# Design review: a minibinder for a YCII-related protein

The binder covered a helix of the target, along with neighbouring loops and parts of its strands, a surface mixing aromatic and aliphatic side chains with a few charges. The target was a YCII-related domain-containing protein from the Terrabacteria group, and the binder had 87 residues. Every structure and outcome here was computed, and nothing was measured in a laboratory.

Target: MKYVLVFYGGGMPDTPAAQARVLKQWSRWYENLGKAVVDGGLPFSGRVNKIRDDGTSAKGPIGQRATGYAILDAQDLDKATRMARGCPILKSGGSIAVYETASMM

Starting binder: GAEELVEELAELNAAGDRMGVLRLLARIDSPEILEQIVKLMWLGAREARETGSPKMEKVKSLLSMVAFMYFGPVSDEQIEEQARIRE

A model of the two together, with the target as the first chain:
Amino acid sequence: MKYVLVFYGGGMPDTPAAQARVLKQWSRWYENLGKAVVDGGLPFSGRVNKIRDDGTSAKGPIGQRATGYAILDAQDLDKATRMARGCPILKSGGSIAVYETASMM
Amino acid sequence: GAEELVEELAELNAAGDRMGVLRLLARIDSPEILEQIVKLMWLGAREARETGSPKMEKVKSLLSMVAFMYFGPVSDEQIEEQARIRE
């Protein structure tokens, strides 16, 4: 099944050395996931609008601002959560929401 | 060297081979080379903004792809700031 990971937090490491280290950690995480990565995702730009149930819109997220997403293939939610738990963003004070998609069967 | 690696990474990204980019980065063991790659990506992204160079646009695209989860969103302001501090 497919699982949508929504990332929160993270940020620009202070030094060139820290940026290089974080880049390496993320690269290793994705490489270890291999073919389980359905979509490596994209960062969000920081710009987001919300549309209310009356059709009006405003700047800003619904809830906490997400910083990016990825899509994984996993056997079940517990496996997807374990895979996400290895993500380097957690060591940087970020967090992850793991959403299970509905099966077509 | 770092310049050759950035060109290779940028070409892999331009070809849509995102996992190829990640695999190449994962094989680089030298912290100094990785730091130079990061530096070259930021400087190249600024050059792309300033000149529109097709070569540097590929580097800017590479920077956007590799930065997305843990550098956070890459803005024009960050490109200017990060390039400035590396001059």
């Amino acid at each position: 099944m497919k699982y949508v990971l929504v990332f929160y937090g993270g940020g620009m490491p202070d030094t060139p050395a820290a940026q290089a280290r974080v880049l390496k950690q993320w690269s290793r995480w994705y490489e270890n996931l291999g073919k389980a990565v359905v979509d490596g995702g994209l960062p969000f730009s920081g710009r987001v609008n919300k549309i209310r149930d009356d059709g009006t819109s405003a700047k800003g997220p619904i809830g906490q601002r997400a910083t990016g997403y990825a899509i994984l293939d996993a056997q079940d939610l517990d496996k997807a959560t374990r895979m996400a738990r290895g993500c380097p963003i957690l060591k940087s004070g970020g967090s992850i929401a793991v959403y299970e998609t509905a099966s077509m069967m | 060297g770092a310049e050759e690696l950035v060109e290779e990474l940028a070409e892999l990204n331009a070809a849509g081979d995102r996992m190829g980019v990640l695999r190449l980065l994962a094989r680089i063991d030298s912290p100094e080379i990785l730091e130079q790659i990061v530096k070259l990506m930021w400087l190249g992204a600024r050059e792309a903004r300033e000149t529109g160079s097709p070569k540097m646009e590929k580097v800017k695209s590479l920077l956007s792809m590799v930065a997305f989860m843990y550098f956070g969103p890459v803005s024009d302001e960050q490109i200017e700031e990060q390039a400035r501090i590396r001059e």

Each substitution was made in the incumbent, the best binder up to that point.

## 1. Glutamate 35 to glutamine

Changing glutamate 35 to glutamine left predicted affinity about level. On binder helix 3, the glutamate had rested against target Pro16 and Ala17, while glutamine kept only Ala17. The charge appeared dispensable, and the start remained the incumbent.

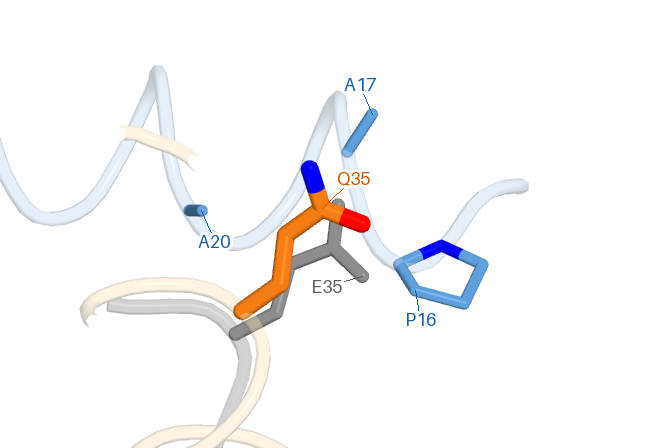
Glutamate 35 (gray) to glutamine (orange), with target Pro16, Ala17 and Ala20 (blue). In every panel, a dashed line is a polar contact in that particular model; the text follows the consensus of the predictions, so the two can differ.

## 2. Glutamate 35 to aspartate

With glutamate 35 changed to aspartate, modelled binding held steady. The shorter acid only grazed target Pro16, Ala17 and Ala20, while binder Met69 picked up target Tyr30. Close packing at position 35 seemed to matter little, and glutamate stayed.

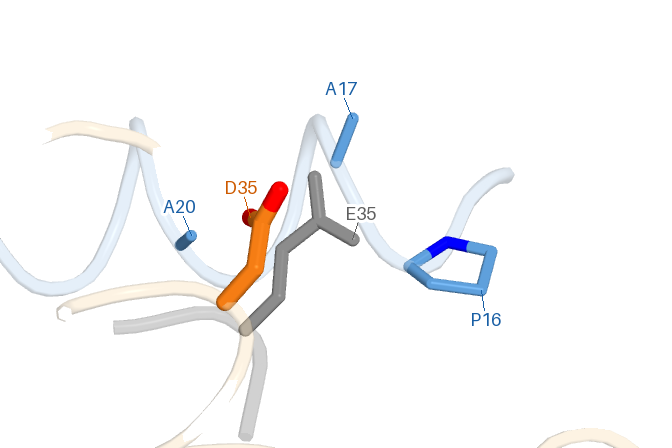
Glutamate 35 to aspartate, with target Pro16, Ala17 and Ala20.

## 3. Phenylalanine 68 to glycine

Put simply, changing phenylalanine 68 to glycine was predicted to tighten binding. The ring on binder helix 4 had lain against target Leu42 and Pro43, whereas glycine merely brushed target Pro43 and Thr67. Binder Met69 now took up Leu42 and Pro43, and binder Met19 reached target Val37, suggesting that the ring had obstructed better packing. This design became the incumbent.

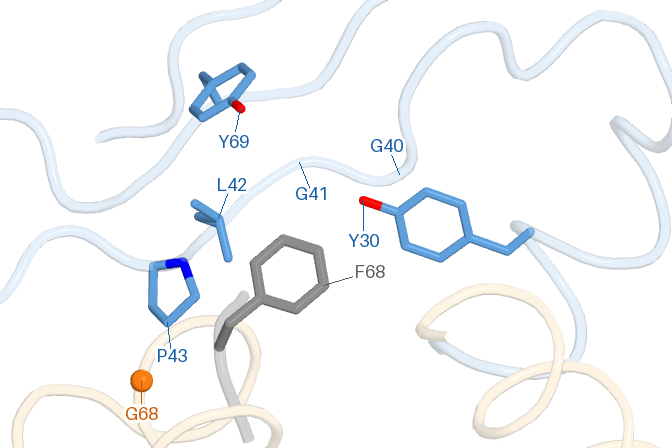
Phenylalanine 68 to glycine, with target Tyr30, Leu42 and Pro43.

## 4. Leucine 22 to tryptophan

Changing leucine 22 to tryptophan gave a large gain in predicted affinity. From binder helix 2, leucine had met only target Tyr30, but tryptophan spanned Leu23, Trp26, Ser27 and Tyr30. Its broad ring probably buried more of the target helix, outweighing some lost contacts at binder Tyr70 and Phe71. The substitution was carried forward.

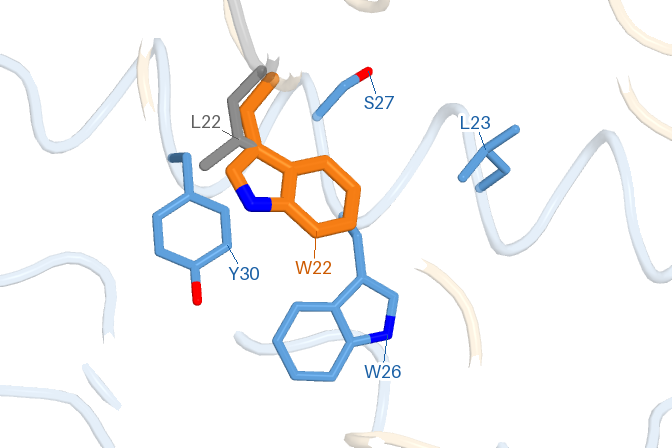
Leucine 22 to tryptophan, with target Leu23, Trp26, Ser27 and Tyr30.

## 5. Methionine 19 to glycine

With methionine 19 changed to glycine, computed binding weakened. Methionine, on binder helix 2, had packed against target Tyr30 and Val37. Glycine made no stable contact, probably leaving that hydrophobic patch uncovered, and was not kept.

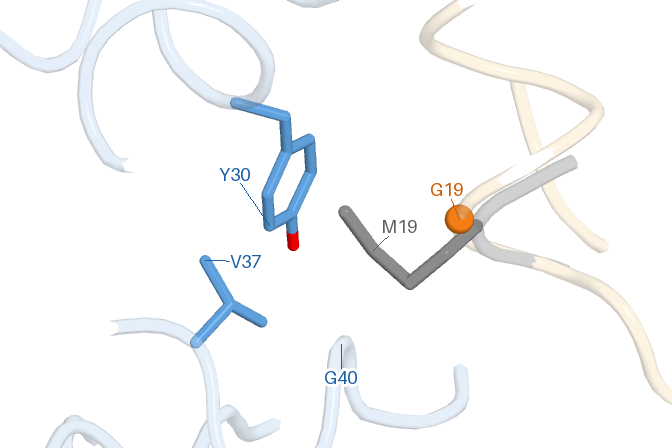
Methionine 19 to glycine, with target Tyr30, Val37 and Gly40.

## 6. Methionine 19 to valine

Changing methionine 19 to valine loosened the binder's predicted hold. Valine lost target Tyr30 and Val37, and binder Trp22 lost target Leu23 and Trp26. Although hydrophobic, valine was apparently too short to reach, so methionine stayed.

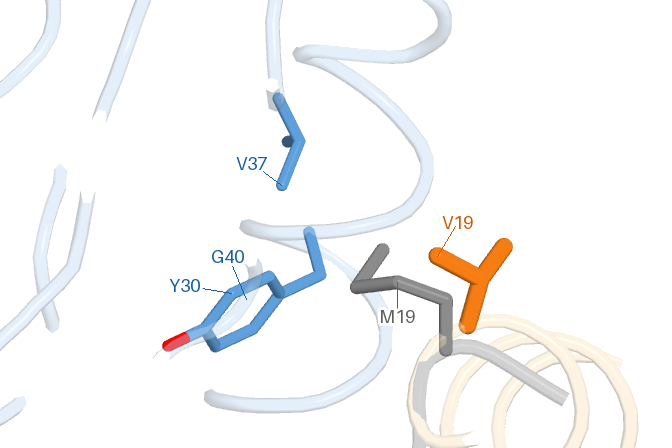
Methionine 19 to valine, with target Tyr30, Val37 and Gly40.

## 7. Aspartate 29 to glutamate

The aspartate 29 to glutamate design roughly matched the incumbent in predicted affinity. This binder loop residue moved its salt bridge from target Lys24 to Arg28, apparently an even exchange. Aspartate was retained.

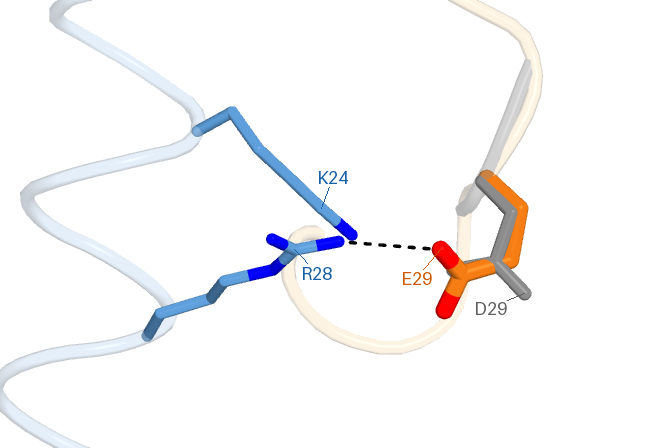
Aspartate 29 to glutamate, with target Lys24 and Arg28.

## 8. Tryptophan 22 to arginine

With tryptophan 22 changed to arginine, modelled binding weakened. Arginine kept target Tyr30 and hydrogen-bonded to the backbone of Gly40 and Gly41, but gave up Leu23, Trp26 and Ser27. The polar bonds seemingly could not repay the lost ring packing, and tryptophan stayed.

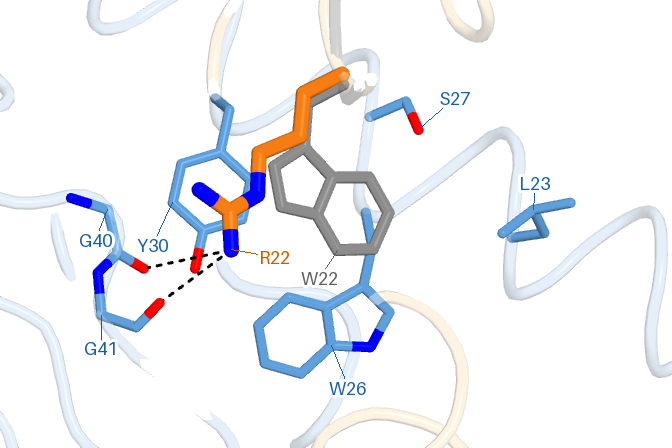
Tryptophan 22 to arginine, with target Leu23, Trp26, Ser27, Tyr30, Gly40 and Gly41.

## 9. Tryptophan 42 to tyrosine

Changing tryptophan 42 to tyrosine was predicted to make the binder stick less tightly. On binder helix 3, tryptophan had covered target Met12 and hydrogen-bonded to Gln19. Tyrosine only skimmed both, probably because its ring is smaller and its polar group differently placed. The incumbent stood.

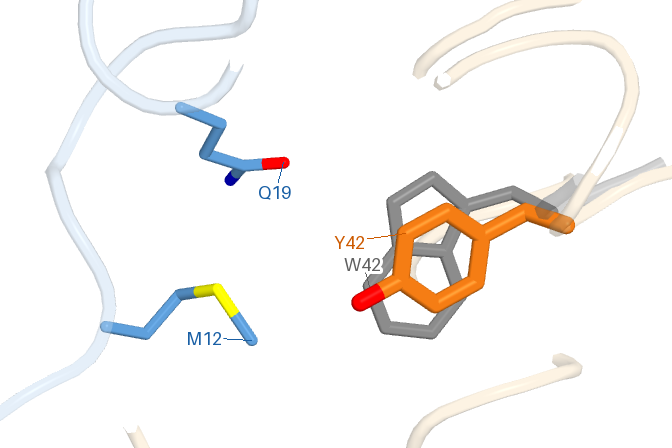
Tryptophan 42 to tyrosine, with target Met12 and Gln19.

## 10. Methionine 19 to tyrosine

Changing methionine 19 to tyrosine brought a large loss of predicted affinity. The ring met target Gly34 instead of Tyr30 and Val37, and binder Trp22 lost target Leu23 and Trp26. A rigid aromatic likely could not fit where flexible methionine had, and the design was set aside.

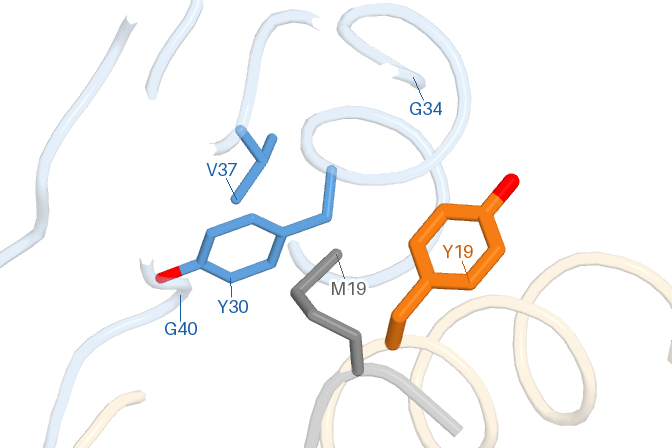
Methionine 19 to tyrosine, with target Tyr30, Gly34, Val37 and Gly40.

## 11. Tyrosine 70 to methionine

With tyrosine 70 changed to methionine, computed binding improved. On binder helix 4, tyrosine had contacted target Pro13, Val22, Trp26 and Ile89, with a backbone hydrogen bond to Gly10. Methionine kept only Val22 and Trp26 and added Leu23.

Elsewhere, binder Lys39, Phe71 and Gln82 gained packing against target Pro16, Val22 and Met12, respectively. The slimmer, flexible chain may have let the surrounding interface settle. This design became the incumbent.

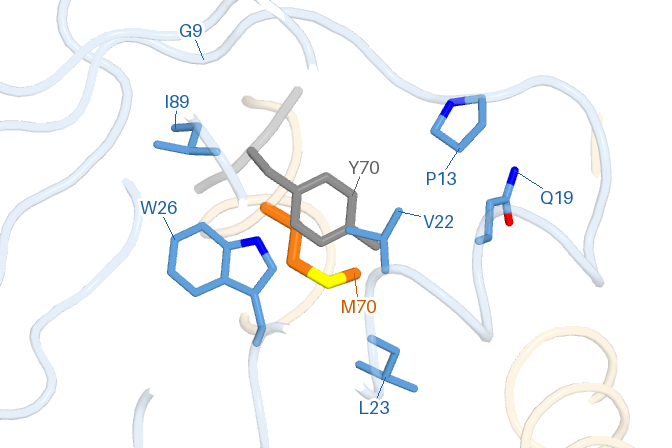
Tyrosine 70 to methionine, with target Pro13, Val22, Leu23, Trp26 and Ile89.

## 12. Methionine 69 to leucine

In short, changing methionine 69 to leucine left the predicted grip much as before. From binder helix 4, both side chains met target Phe7, Trp26, Leu42 and Pro43, consistent with their similar size and hydrophobicity. Methionine stayed.

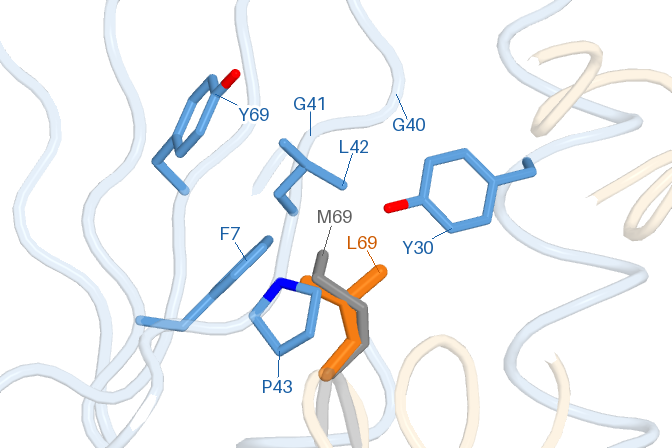
Methionine 69 to leucine, with target Phe7, Tyr30, Leu42 and Pro43.

## 13. Leucine 34 to isoleucine

Changing leucine 34 to isoleucine gave near parity in predicted affinity. This residue on binder helix 3 shifted from target Lys24 to Ala20. Target Lys24 lost its salt bridge to binder Asp29 but gained a hydrogen bond with the backbone of binder Leu25. Such trades may have cancelled out, and leucine was retained.

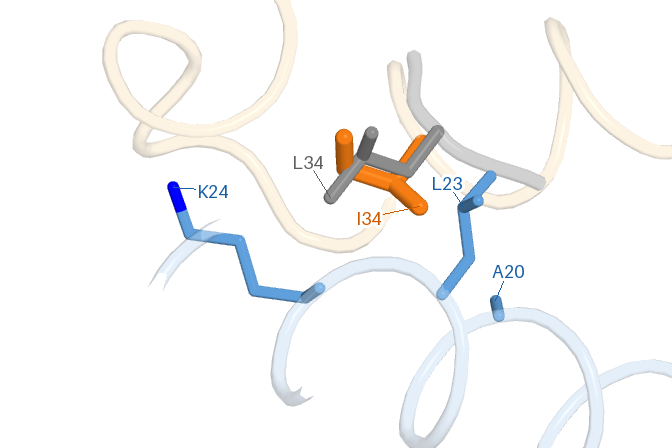
Leucine 34 to isoleucine, with target Ala20, Leu23 and Lys24.

## 14. Glycine 68 to asparagine

With glycine 68 changed to asparagine, modelled binding weakened. Asparagine packed against target Pro43, which glycine had only brushed, and binder Phe71 lost target Gly11. As with phenylalanine, a side chain here seemed to cost more than its own contact supplied. Glycine stayed.

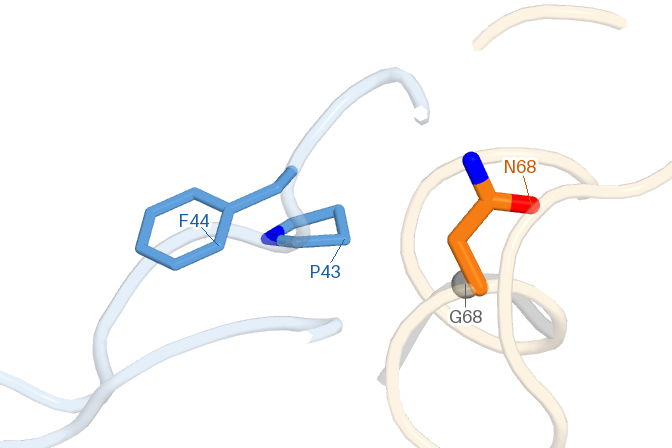
Glycine 68 to asparagine, with target Pro43 and Phe44.

## 15. Arginine 18 to histidine

After changing arginine 18 to histidine, the binder was expected to stick about as tightly. On binder helix 2, arginine had formed a salt bridge with target Asp39 and a hydrogen bond to the Gly41 backbone. Histidine kept only the packing against target Leu42. Those polar bonds may have offered little advantage over bonds to water. The incumbent stood.

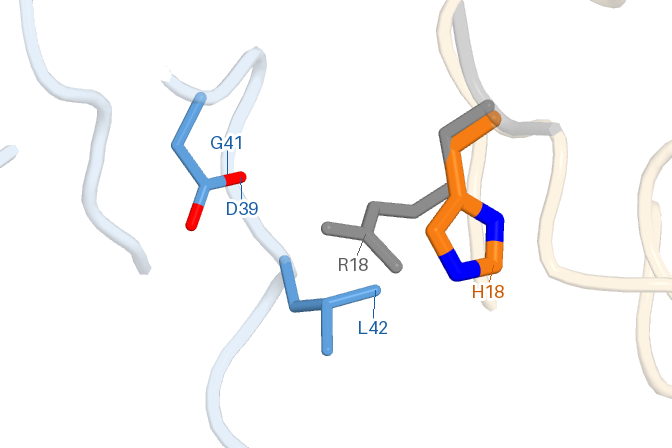
Arginine 18 to histidine, with target Asp39, Gly41 and Leu42.

## 16. Aspartate 29 to glutamine

Changing aspartate 29 to glutamine left predicted affinity about even. The neutral amide gave up the salt bridge to target Lys24 and made only glancing contact with it and Arg28. Charge in this loop therefore looked optional, though aspartate stayed.

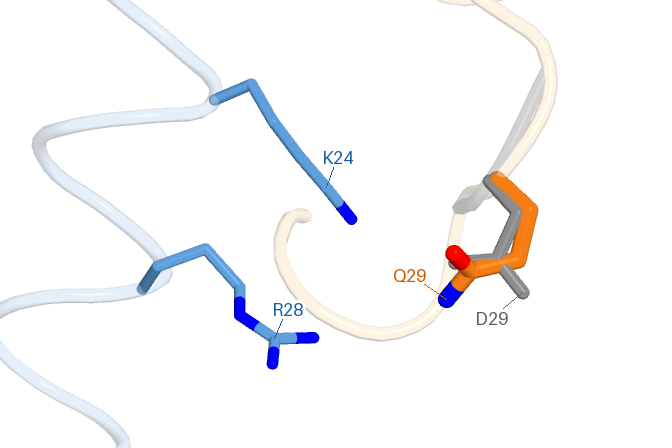
Aspartate 29 to glutamine, with target Lys24 and Arg28.

## 17. Methionine 19 to isoleucine

With methionine 19 changed to isoleucine, computed binding held steady. Both residues covered target Tyr30, Val37 and Gly40. One carbon larger than valine, isoleucine apparently had enough reach, although valine had been tried in an earlier incumbent. Methionine was retained.

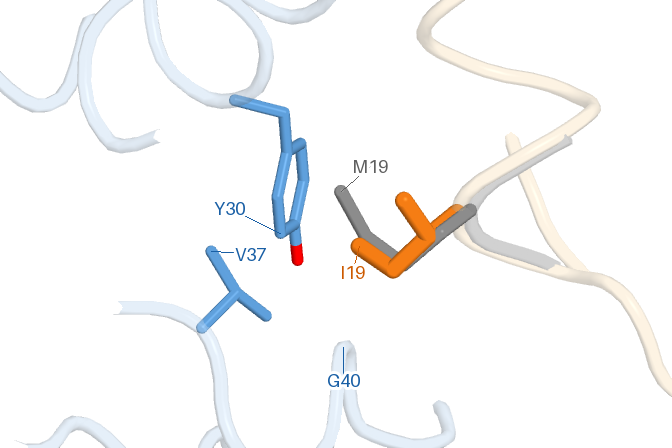
Methionine 19 to isoleucine, with target Tyr30, Val37 and Gly40.

## 18. Methionine 69 to glutamine

Put simply, changing methionine 69 to glutamine left the predicted hold about the same. Glutamine kept target Phe7 and Trp26, lost Leu42 and Pro43, and hydrogen-bonded to target Tyr30 and the backbone of target Gly40 and Tyr69. Those bonds plausibly offset the lost packing. The incumbent stood.

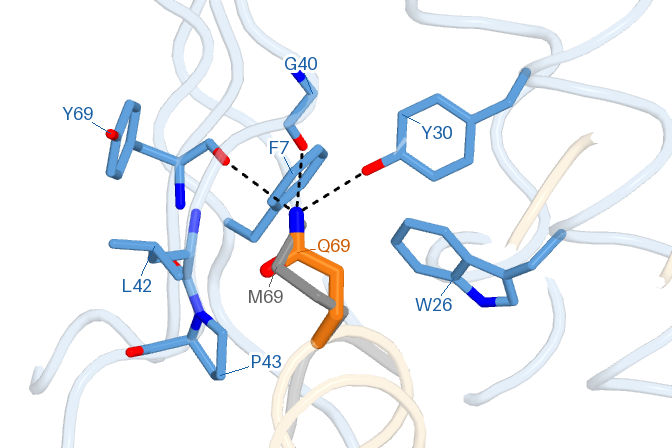
Methionine 69 to glutamine, with target Phe7, Trp26, Tyr30, Gly40 and Tyr69.

## The final design

The best design was design 11, combining phenylalanine 68 to glycine, leucine 22 to tryptophan and tyrosine 70 to methionine. Its predicted binding was far better than the start's, and its interface was modelled with confidence.

Final binder: GAEELVEELAELNAAGDRMGVWRLLARIDSPEILEQIVKLMWLGAREARETGSPKMEKVKSLLSMVAGMMFGPVSDEQIEEQARIRE

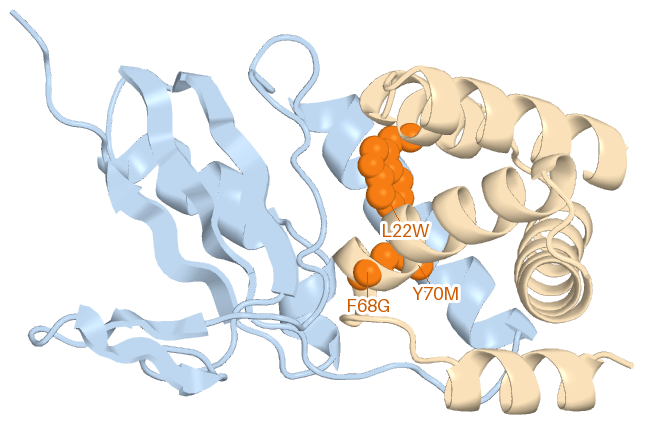
The final complex, with the target pale blue, the binder pale orange and side chains that differ from the start as orange spheres.

## What the target wanted

The predictions favored hydrophobic cover of the target helix from Val22 to Tyr30. On the binder, that meant tryptophan at position 22, methionine over tyrosine at 70, and methionine or isoleucine at 19 to reach target Tyr30 and Val37. They also favored tryptophan at 42, against target Met12 and Gln19, and glycine at 68, which seemed to make room for its neighbour.

That neighbour, binder position 69, accepted methionine, leucine or a hydrogen-bonded glutamine. Positions 18, 29, 34 and 35 tolerated the substitutions tried, even where a salt bridge was lost. The predictions argued against short or aromatic residues at 19, leucine or arginine at 22, tyrosine at 42, and added bulk at 68.